# Shaping a nanobody against a Pseudomonas prophage protein

A methionine projects from a helix of the target, with small nonpolar residues around it and a lysine next door. This patch belongs to a protein, or perhaps one domain of it, from the Pseudomonas prophage PssSM-02.

Target sequence: MDDLIQGLDGPRTAQQELFYDLEDAAAVIGWSVVELTAMAASGRTPDEAVTLMKICALLAAQQEKIGAYANEAKDKRIVRI

Starting nanobody: QVQLVEYGGGSVQAGGYLRLSCVASGSISSIIVTGWYRQAPGKERELVASIVSKNITVYADSVKGRFTISRDNAKNTVYLQMNSLKPEDTAVYYCAADSDVFSPTVYWGQGTQVTVSS

Computed backbone of the complex, before any changes:
């Protein structure tokens, strides 16, 4: 019954909760990358700059993966057993 | 093993331009970040520009608006377009790449000299 009309006001489904949580995690990661890249832009030793760039690249890869999972949750293709 | 080779260095007058290339070969599928660094005489090597992801690039404050980093994945090549060159841009320019494994291993090129005359 709760699934008859999408977008109605009411308690979130498990998939809606997962979607919003994944979007929030992706946003935190995106903000982190912005701040870390700004730190690398000046005043860093070469070792610090290389490390910051690697961390940012790893975070960006996770953000992309989380975005794909969020789309699966939005499309209701993720099921808890 | 990854090998990086830089091309395109040289001498140019202030206000000029150069385009550097960094060609990667070997076990390149593990590379997650590639960037340009430079070292002027008597100074530490510093970041110039890096591609962090397909949508994220980073530039040192000293080169913003003048330098552009780009990538051609089909050629395994990262470029640095340097416009409005200044004498303070004189340095050896190095390409560096890092991978998605937890390792201290960073691959460096041999470097290419850029000299900007007044």
């Amino acid at each position: 019954m709760d699934d008859l009309i999408q977008g109605l006001d009411g308690p979130r489904t498990a998939q809606q909760e997962l979607f919003y949580d994944l979007e929030d995690a992706a946003a935190v990661i995106g903000w982190s990358v912005v701040e870390l890249t700004a730190m690398a832009a000046s005043g860093r030793t070469p070792d610090e700059a290389v490390t910051l760039m690697k961390i940012c690249a790893l975070l960006a890869a996770q953000q992309e993966k989380i975005g794909a999972y969020a789309n699966e949750a939005k499309d209701k293709r993720i099921v808890r057993i | 093993q990854v090998q990086l080779v830089e091309y395109g260095g040289g001498s140019v007058q202030a206000g000029g331009y150069l385009r550097l290339s960094c060609v990667a070969s070997g076990s390149i599928s593990s590379i997650i970040v590639t960037g340009w660094y430079r070292q002027a005489p008597g100074k530490e090597r510093e970041l110039v520009a890096s591609i962090v992801s397909k949508n994220i690039t980073v530039y040192a404050d000293s080169v913003k608006g003048r330098f552009t980093i780009s990538r051609d994945n089909a050629k395994n090549t990262v470029y640095l377009q340097m416009n409005s060159l200044k004498p303070e841009d004189t340095a050896v320019y190095y390409c560096a790449a890092d991978s998605d494994v937890f390792s201290p291993t960073v691959y460096w090129g041999q470097g290419t000299q850029v000299t900007v005359s007044s």

Numbering runs sequentially along each chain, without an antibody scheme. At the outset, the binder's CDR1 and CDR2 loops surround target Met53, CDR3 meets target Lys54, and framework residues lie against target Pro46 and Val50. Every substitution is made in the binder, on the best design so far, called the parent sequence. All structures and outcomes here are computed predictions, untested by experiment.

## Design 1

Take leucine in place of Thr57, phenylalanine in place of Tyr59 and proline in place of Val101. Thr57 has no steady contact, Tyr59 grazes target Ala41, and Val101 makes a backbone hydrogen bond to target Lys54. Is the predicted binder better, worse or equivalent?

Better, and it becomes the parent sequence. Pro101 trades the hydrogen bond for packing against target Leu58, while binder Leu47 reaches target Met53 and binder Lys54 forms a salt bridge with target Glu64. Proline may stiffen CDR3 in a useful shape, though no single substitution can take the credit.

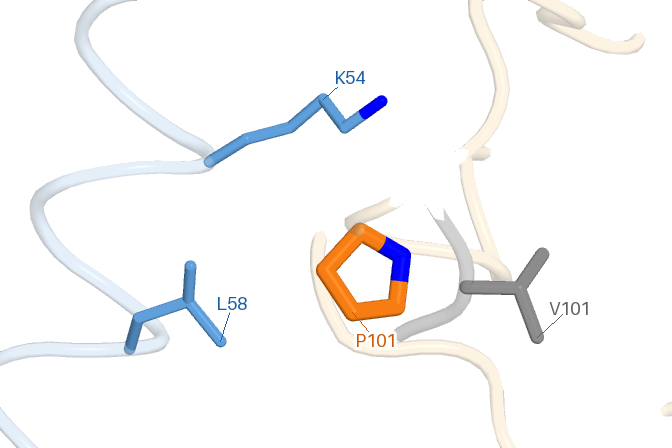
Proline (orange) in place of Val101 (gray, overlaid on the new pose), beside target Lys54 and Leu58 (blue). These views use one predicted model apiece and draw its polar contacts as dashes; the discussion ignores those that don't recur across predictions.

## Design 2

Next come valine in place of Ile32 and serine in place of both Thr34 and Thr105. Only Ile32 has a steady partner, target Ala57. Does this leave modelled binding better or worse?

Better, so all three join the parent sequence. Val32 still rests on target Ala57, and neither serine gains a lasting contact. The contacts do not explain the improvement.

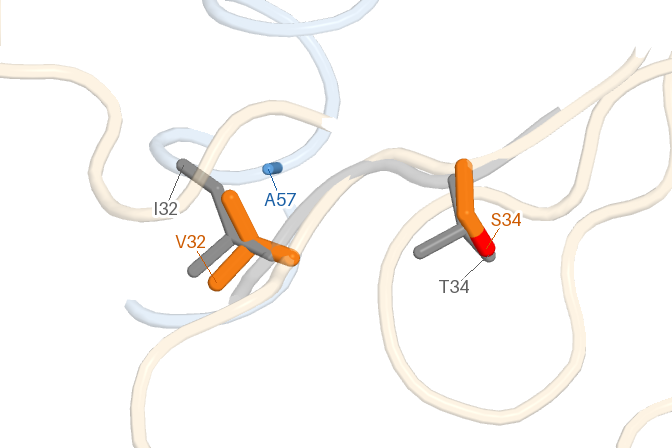
Valine in place of Ile32 and serine in place of Thr34, with target Ala57.

## Design 3

Binder Val52, in CDR2, sits against target Met53, Cys56 and Ala57. Is a design with isoleucine in place of Val52 predicted to bind worse?

No, it is about equivalent, and the parent sequence stays. Isoleucine touches the same residues, suggesting that this nonpolar spot accepts an extra carbon without rewarding it.

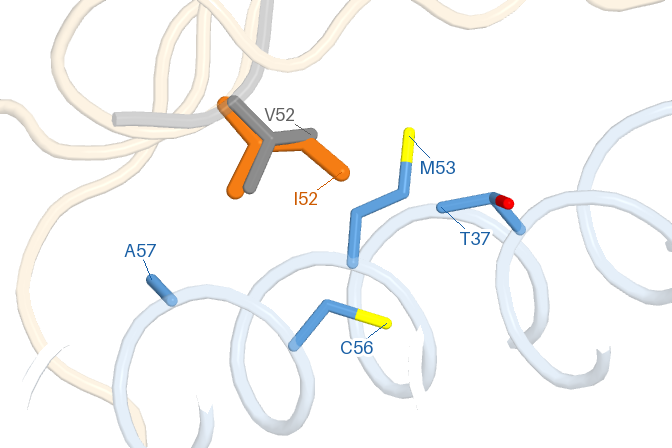
Isoleucine in place of Val52, with target Met53, Cys56 and Ala57.

## Design 4

Consider tyrosine in place of Val32, methionine in place of Pro101 and tyrosine in place of Ser103. The old residues meet target Ala57, Leu58 and Lys54, respectively. On predicted binding, keep or toss?

Toss; it is far worse. Met101 still reaches target Leu58, but Tyr32 has no stable partner and Tyr103 loses the backbone hydrogen bond to target Lys54. The rings may be too bulky, or the loop may miss proline's rigidity.

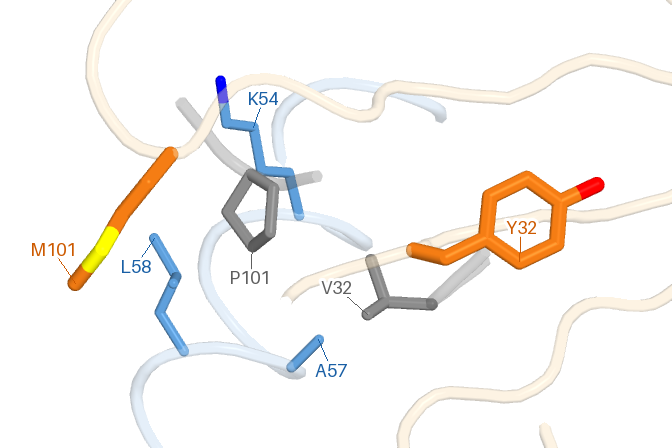
Methionine in place of Pro101 and tyrosine in place of Val32, with target Lys54, Ala57 and Leu58.

## Design 5

Binder Val52 and Val58 flank target Met53, and Pro101 lies on target Leu58. Leucine in place of Val52, phenylalanine in place of Val58 and tyrosine in place of Pro101 would impair recognition: true?

True, predicted recognition is severely impaired. The binder finds no reliable placement, so its contacts cannot be read. Enlarging three interface residues together plausibly crowds the helical surface.

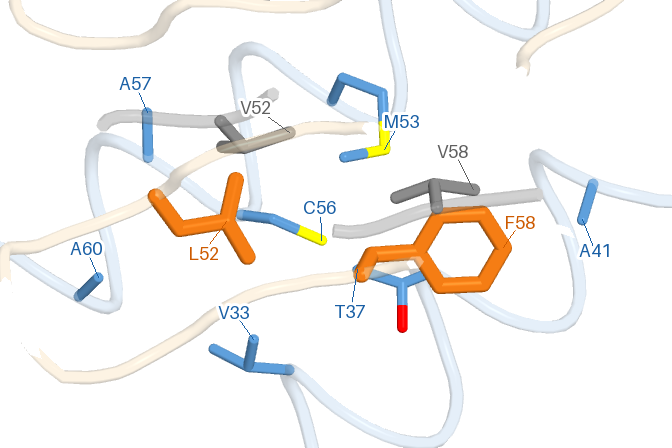
Leucine in place of Val52 and phenylalanine in place of Val58, with target Thr37, Met53 and Ala57.

## Design 6

Now try isoleucine in place of Val58, serine in place of Asp100 and tryptophan in place of Val106. Val58 covers target Thr37, Ala41 and Met53, while Asp100 and Val106 skim target Lys54 and Val50. Should we expect a better, worse or equivalent binder?

A far worse one is predicted, with no dependable bound arrangement. Tryptophan's bulk is one suspect, but the other substitutions could also be responsible.

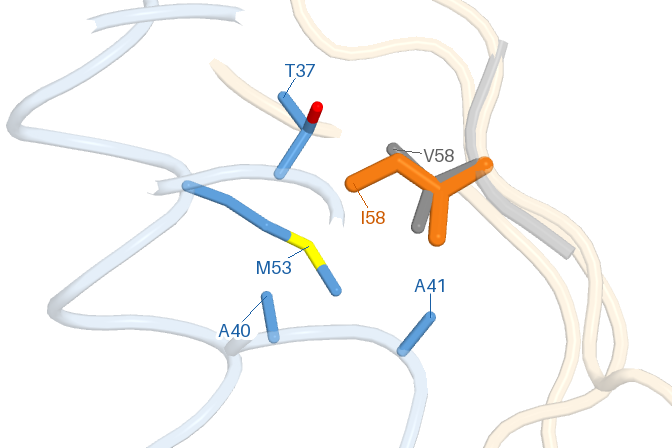
Isoleucine in place of Val58, with target Thr37, Ala41 and Met53.

## Design 7

This design has isoleucine in place of Val32 and serine in place of both Phe59 and Pro101. Val32 and Pro101 rest on target Ala57 and Leu58, and Phe59 brushes target Ala41. Does computed binding get better or worse?

Worse. Ile32 extends to target Leu58 and Ser101 makes a backbone hydrogen bond to target Lys54, but binder Leu47 leaves target Met53. The hydrogen bond may be poor compensation for losing proline.

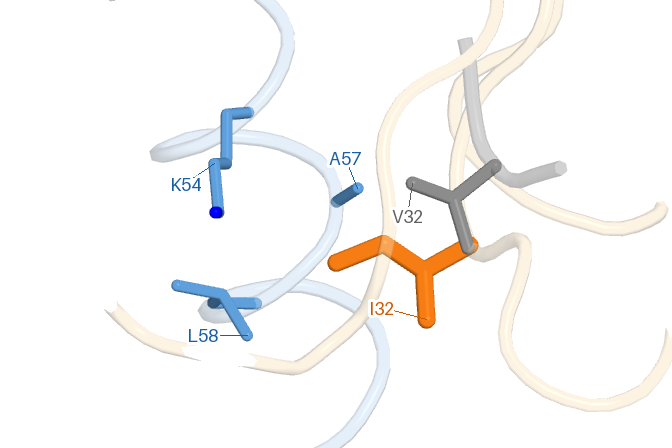
Isoleucine in place of Val32, with target Lys54, Ala57 and Leu58.

## Design 8

Binder Val32 touches target Ala57, binder Val33 touches target Met53 and Lys54, and binder Phe102 touches target Leu58. With phenylalanine in place of Val32 and glutamate in place of both Val33 and Phe102, is predicted binding worse?

Yes, much worse. Phe32 spans target Ala57 and Leu58, Glu33 lies against target Met53 and Ala57, and Glu102 holds no contact. Putting charges where nonpolar side chains lay is probably costly, since a carboxylate gives up water reluctantly.

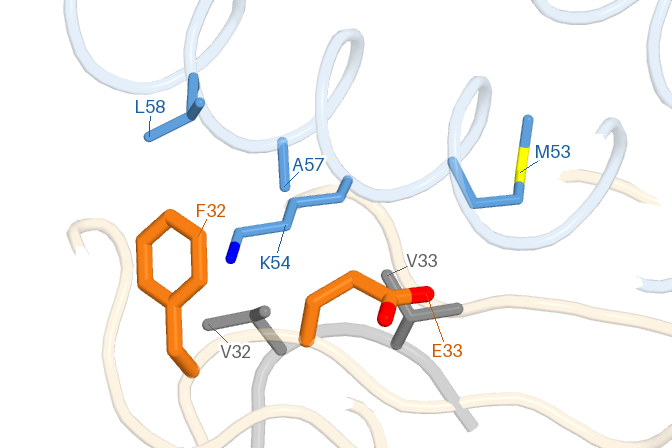
Glutamate in place of binder Val33 and phenylalanine in place of Val32, with target Met53, Ala57 and Leu58.

## Design 9

Suppose we put arginine in place of Ser50, threonine in place of Asp100 and alanine in place of Ser103. Ser50 abuts target Met53; Asp100 grazes target Lys54, to which Ser103 makes a backbone hydrogen bond. Keep or toss?

Toss; modelled binding worsens greatly, and no trustworthy complex emerges. A long, charged arginine may not fit the space that serine occupies beside target Met53.

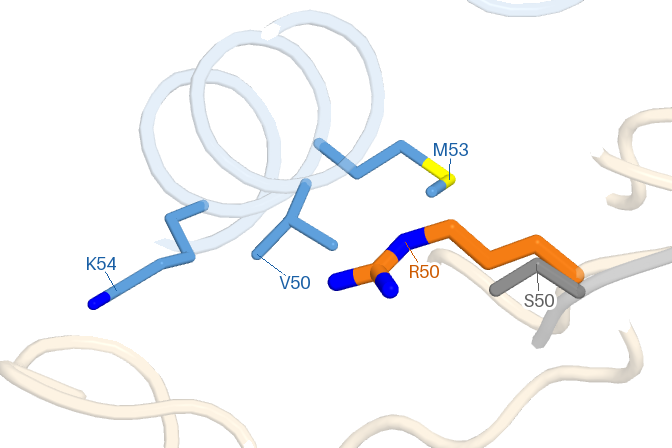
Arginine in place of Ser50, overlaid on the parent's pose, with target Val50, Met53 and Lys54.

## Design 10

Binder Leu57 has no steady partner, Phe59 skims target Ala41, and Pro101 leans on target Leu58. Is it true that threonine in place of Leu57, tyrosine in place of Phe59 and valine in place of Pro101 would impair recognition?

It is, and the predicted loss is large. Val101 regains its backbone hydrogen bond to target Lys54 but gives up target Leu58, and binder Leu47 leaves target Met53. This reversal of design 1 supports that trio as a group, with proline the likeliest contributor.

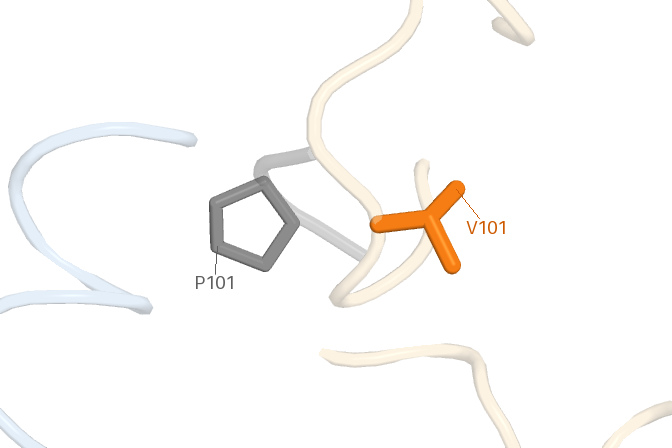
Valine in place of Pro101, with the earlier binder overlaid on the new pose.

## Design 11

Binder Ile31, in CDR1, makes no lasting contact with the target. Does leucine in place of Ile31 give a better, worse or equivalent binder?

A better one is predicted, and Leu31 enters the parent sequence. It makes no lasting contact either, but binder Ser105 gains a backbone hydrogen bond to target Lys54. The effect may be indirect, arising from how the loops settle together.

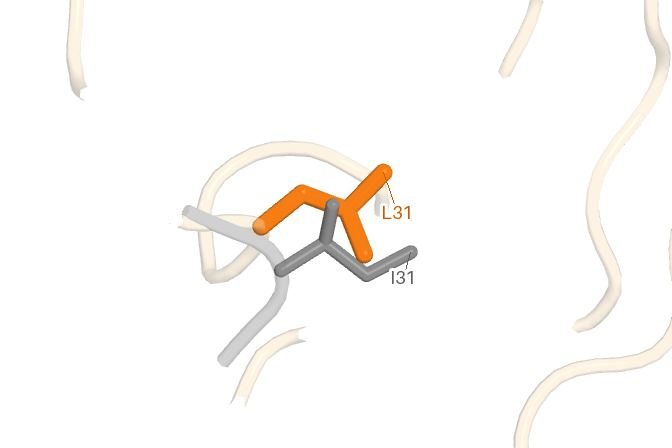
Leucine in place of Ile31, with no target residue near enough to show.

## Design 12

Binder Val33 nestles against target Met53 and Lys54. Does serine in place of Val33 leave expected binding better or worse?

Far worse. Ser33 only brushes the helix, binder Val32 loses target Ala57, and binder Val52 loses target Met53. This lone substitution isolates the position: valine's nonpolar branches probably seat the surrounding interface in a way that small, polar serine cannot.

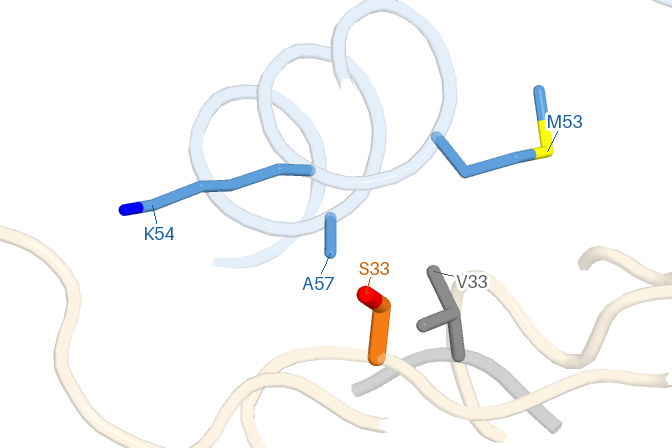
Serine in place of binder Val33, with target Met53, Lys54 and Ala57.

## Design 13

Take isoleucine in place of binder Val33, threonine in place of Val52 and glycine in place of Ser103. Both valines touch target Met53, and Ser103 makes a backbone hydrogen bond to target Lys54. Is this design predicted to bind worse?

Yes, it is. Ile33 adds target Val50 and Gly103 keeps the hydrogen bond, but Thr52 retains only target Ala57. Threonine resembles valine in shape, so its hydroxyl may be what suits target Met53 and Cys56 poorly. Glycine could also loosen CDR3.

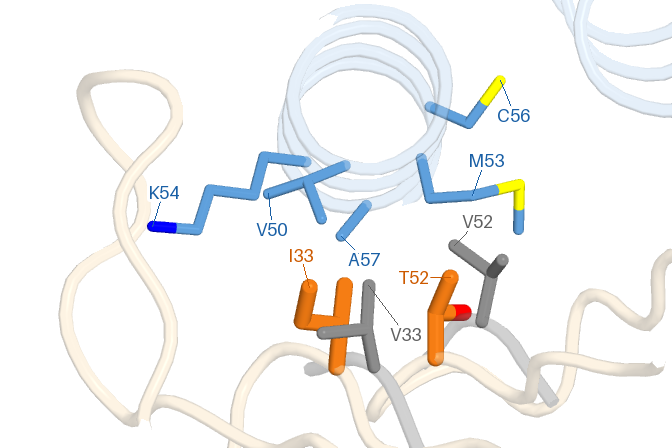
Isoleucine in place of binder Val33 and threonine in place of Val52, with target Val50, Met53, Cys56 and Ala57.

## Design 14

Binder Val33, Asp98 and Ser105 hold target Lys54 through packing, a salt bridge and a backbone hydrogen bond, respectively. Leucine in place of Val33, glutamate in place of Asp98 and glutamine in place of Ser105: keep or toss?

Toss; computed binding falls sharply, and the binder's position becomes uncertain. Each substitution preserves the general chemistry but lengthens the side chain, which suggests that room around the lysine is limited.

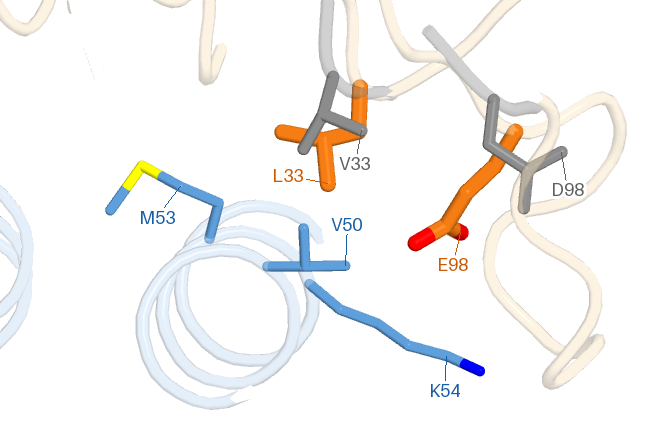
Leucine in place of binder Val33 and glutamate in place of Asp98, with target Val50, Met53 and Lys54.

## Design 15

Binder Ile56 meets the target's own Val33, binder Val58 covers target Thr37, Ala41 and Met53, and binder Pro104 grazes target Val50. Valine in place of Ile56, isoleucine in place of Val58 and leucine in place of Pro104 would impair recognition: true?

True, predicted recognition is far poorer, with no convincing placement. As in designs 5 and 6, a larger residue at position 58 accompanies the loss. That hints at a tight fit, although other substitutions are present each time.

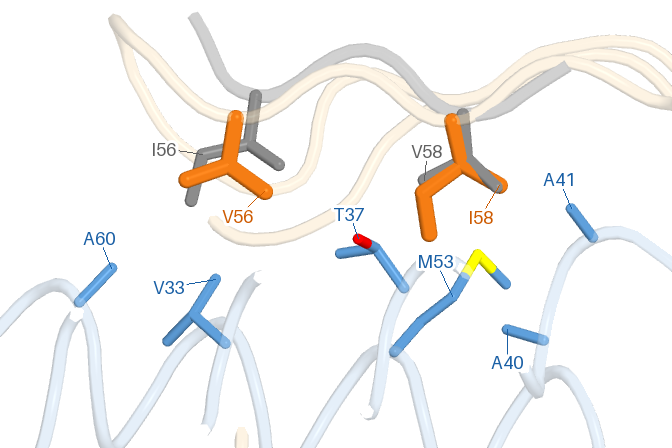
Isoleucine in place of Val58 and valine in place of Ile56, with target Val33, Thr37, Ala41 and Met53.

## Design 16

Consider arginine in place of Ser53, asparagine in place of Phe59 and glycine in place of Phe102. Ser53 lightly touches target Ala57 and Ala60, Phe59 brushes target Ala41, and Phe102 presses on target Leu58. Is the modelled binder better, worse or equivalent?

Far worse. Arg53 lies along target Ala57, Ala60 and Ala61 and forms a salt bridge with target Glu64, yet Gly102 scarcely reaches target Leu58. Losing the aromatic ring, along with packing elsewhere, may outweigh the new contacts.

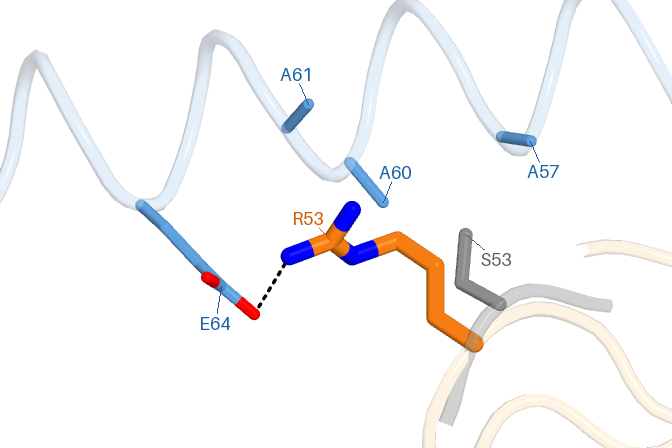
Arginine in place of Ser53, with target Ala57, Ala60, Ala61 and Glu64.

## What this target wants

The best overall is design 11, predicted to bind far better than the starting nanobody, with a confidently modelled interface. It carries forward Leu31, Val32, Ser34, Leu57, Phe59, Pro101 and Ser105.

Final sequence: QVQLVEYGGGSVQAGGYLRLSCVASGSISSLVVSGWYRQAPGKERELVASIVSKNILVFADSVKGRFTISRDNAKNTVYLQMNSLKPEDTAVYYCAADSDPFSPSVYWGQGTQVTVSS

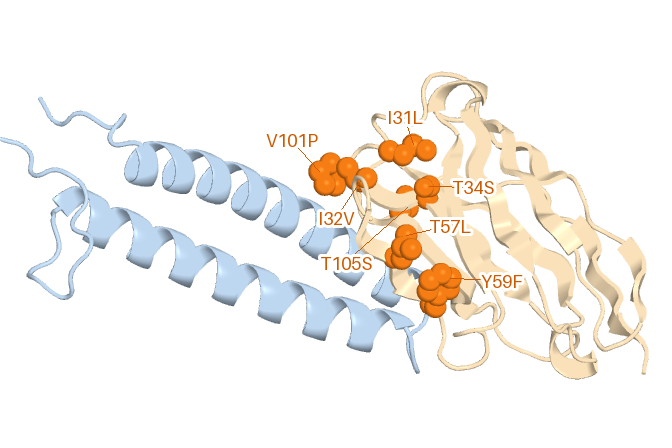
The final complex, with the target pale blue, the binder pale orange and the substituted side chains as orange spheres.

The predictions favor a snug, mostly nonpolar cradle for target Met53, built from binder Val33, Leu47, Ser50, Val52 and Val58. The clearest evidence is for valine over serine at position 33, while position 52 accepts either valine or isoleucine. Binder Val32 and Ile56 extend this surface, and framework Tyr37, Arg45 and Trp108 cover target Pro46.

Around target Lys54, the favored arrangement is a short acidic side chain, binder Asp98, with backbone hydrogen bonds from binder Asp100, Ser103 and Ser105. Target Leu58 is covered by the rings of binder Pro101 and Phe102, and binder Lys54 pairs with target Glu64.

The predictions disfavor designs with polar residues at binder positions 33 and 52, extra bulk at 50 and 58, longer side chains around target Lys54, or the loss of binder Pro101 or Phe102. Most of these warnings come from combined substitutions, so they are less certain for any one position.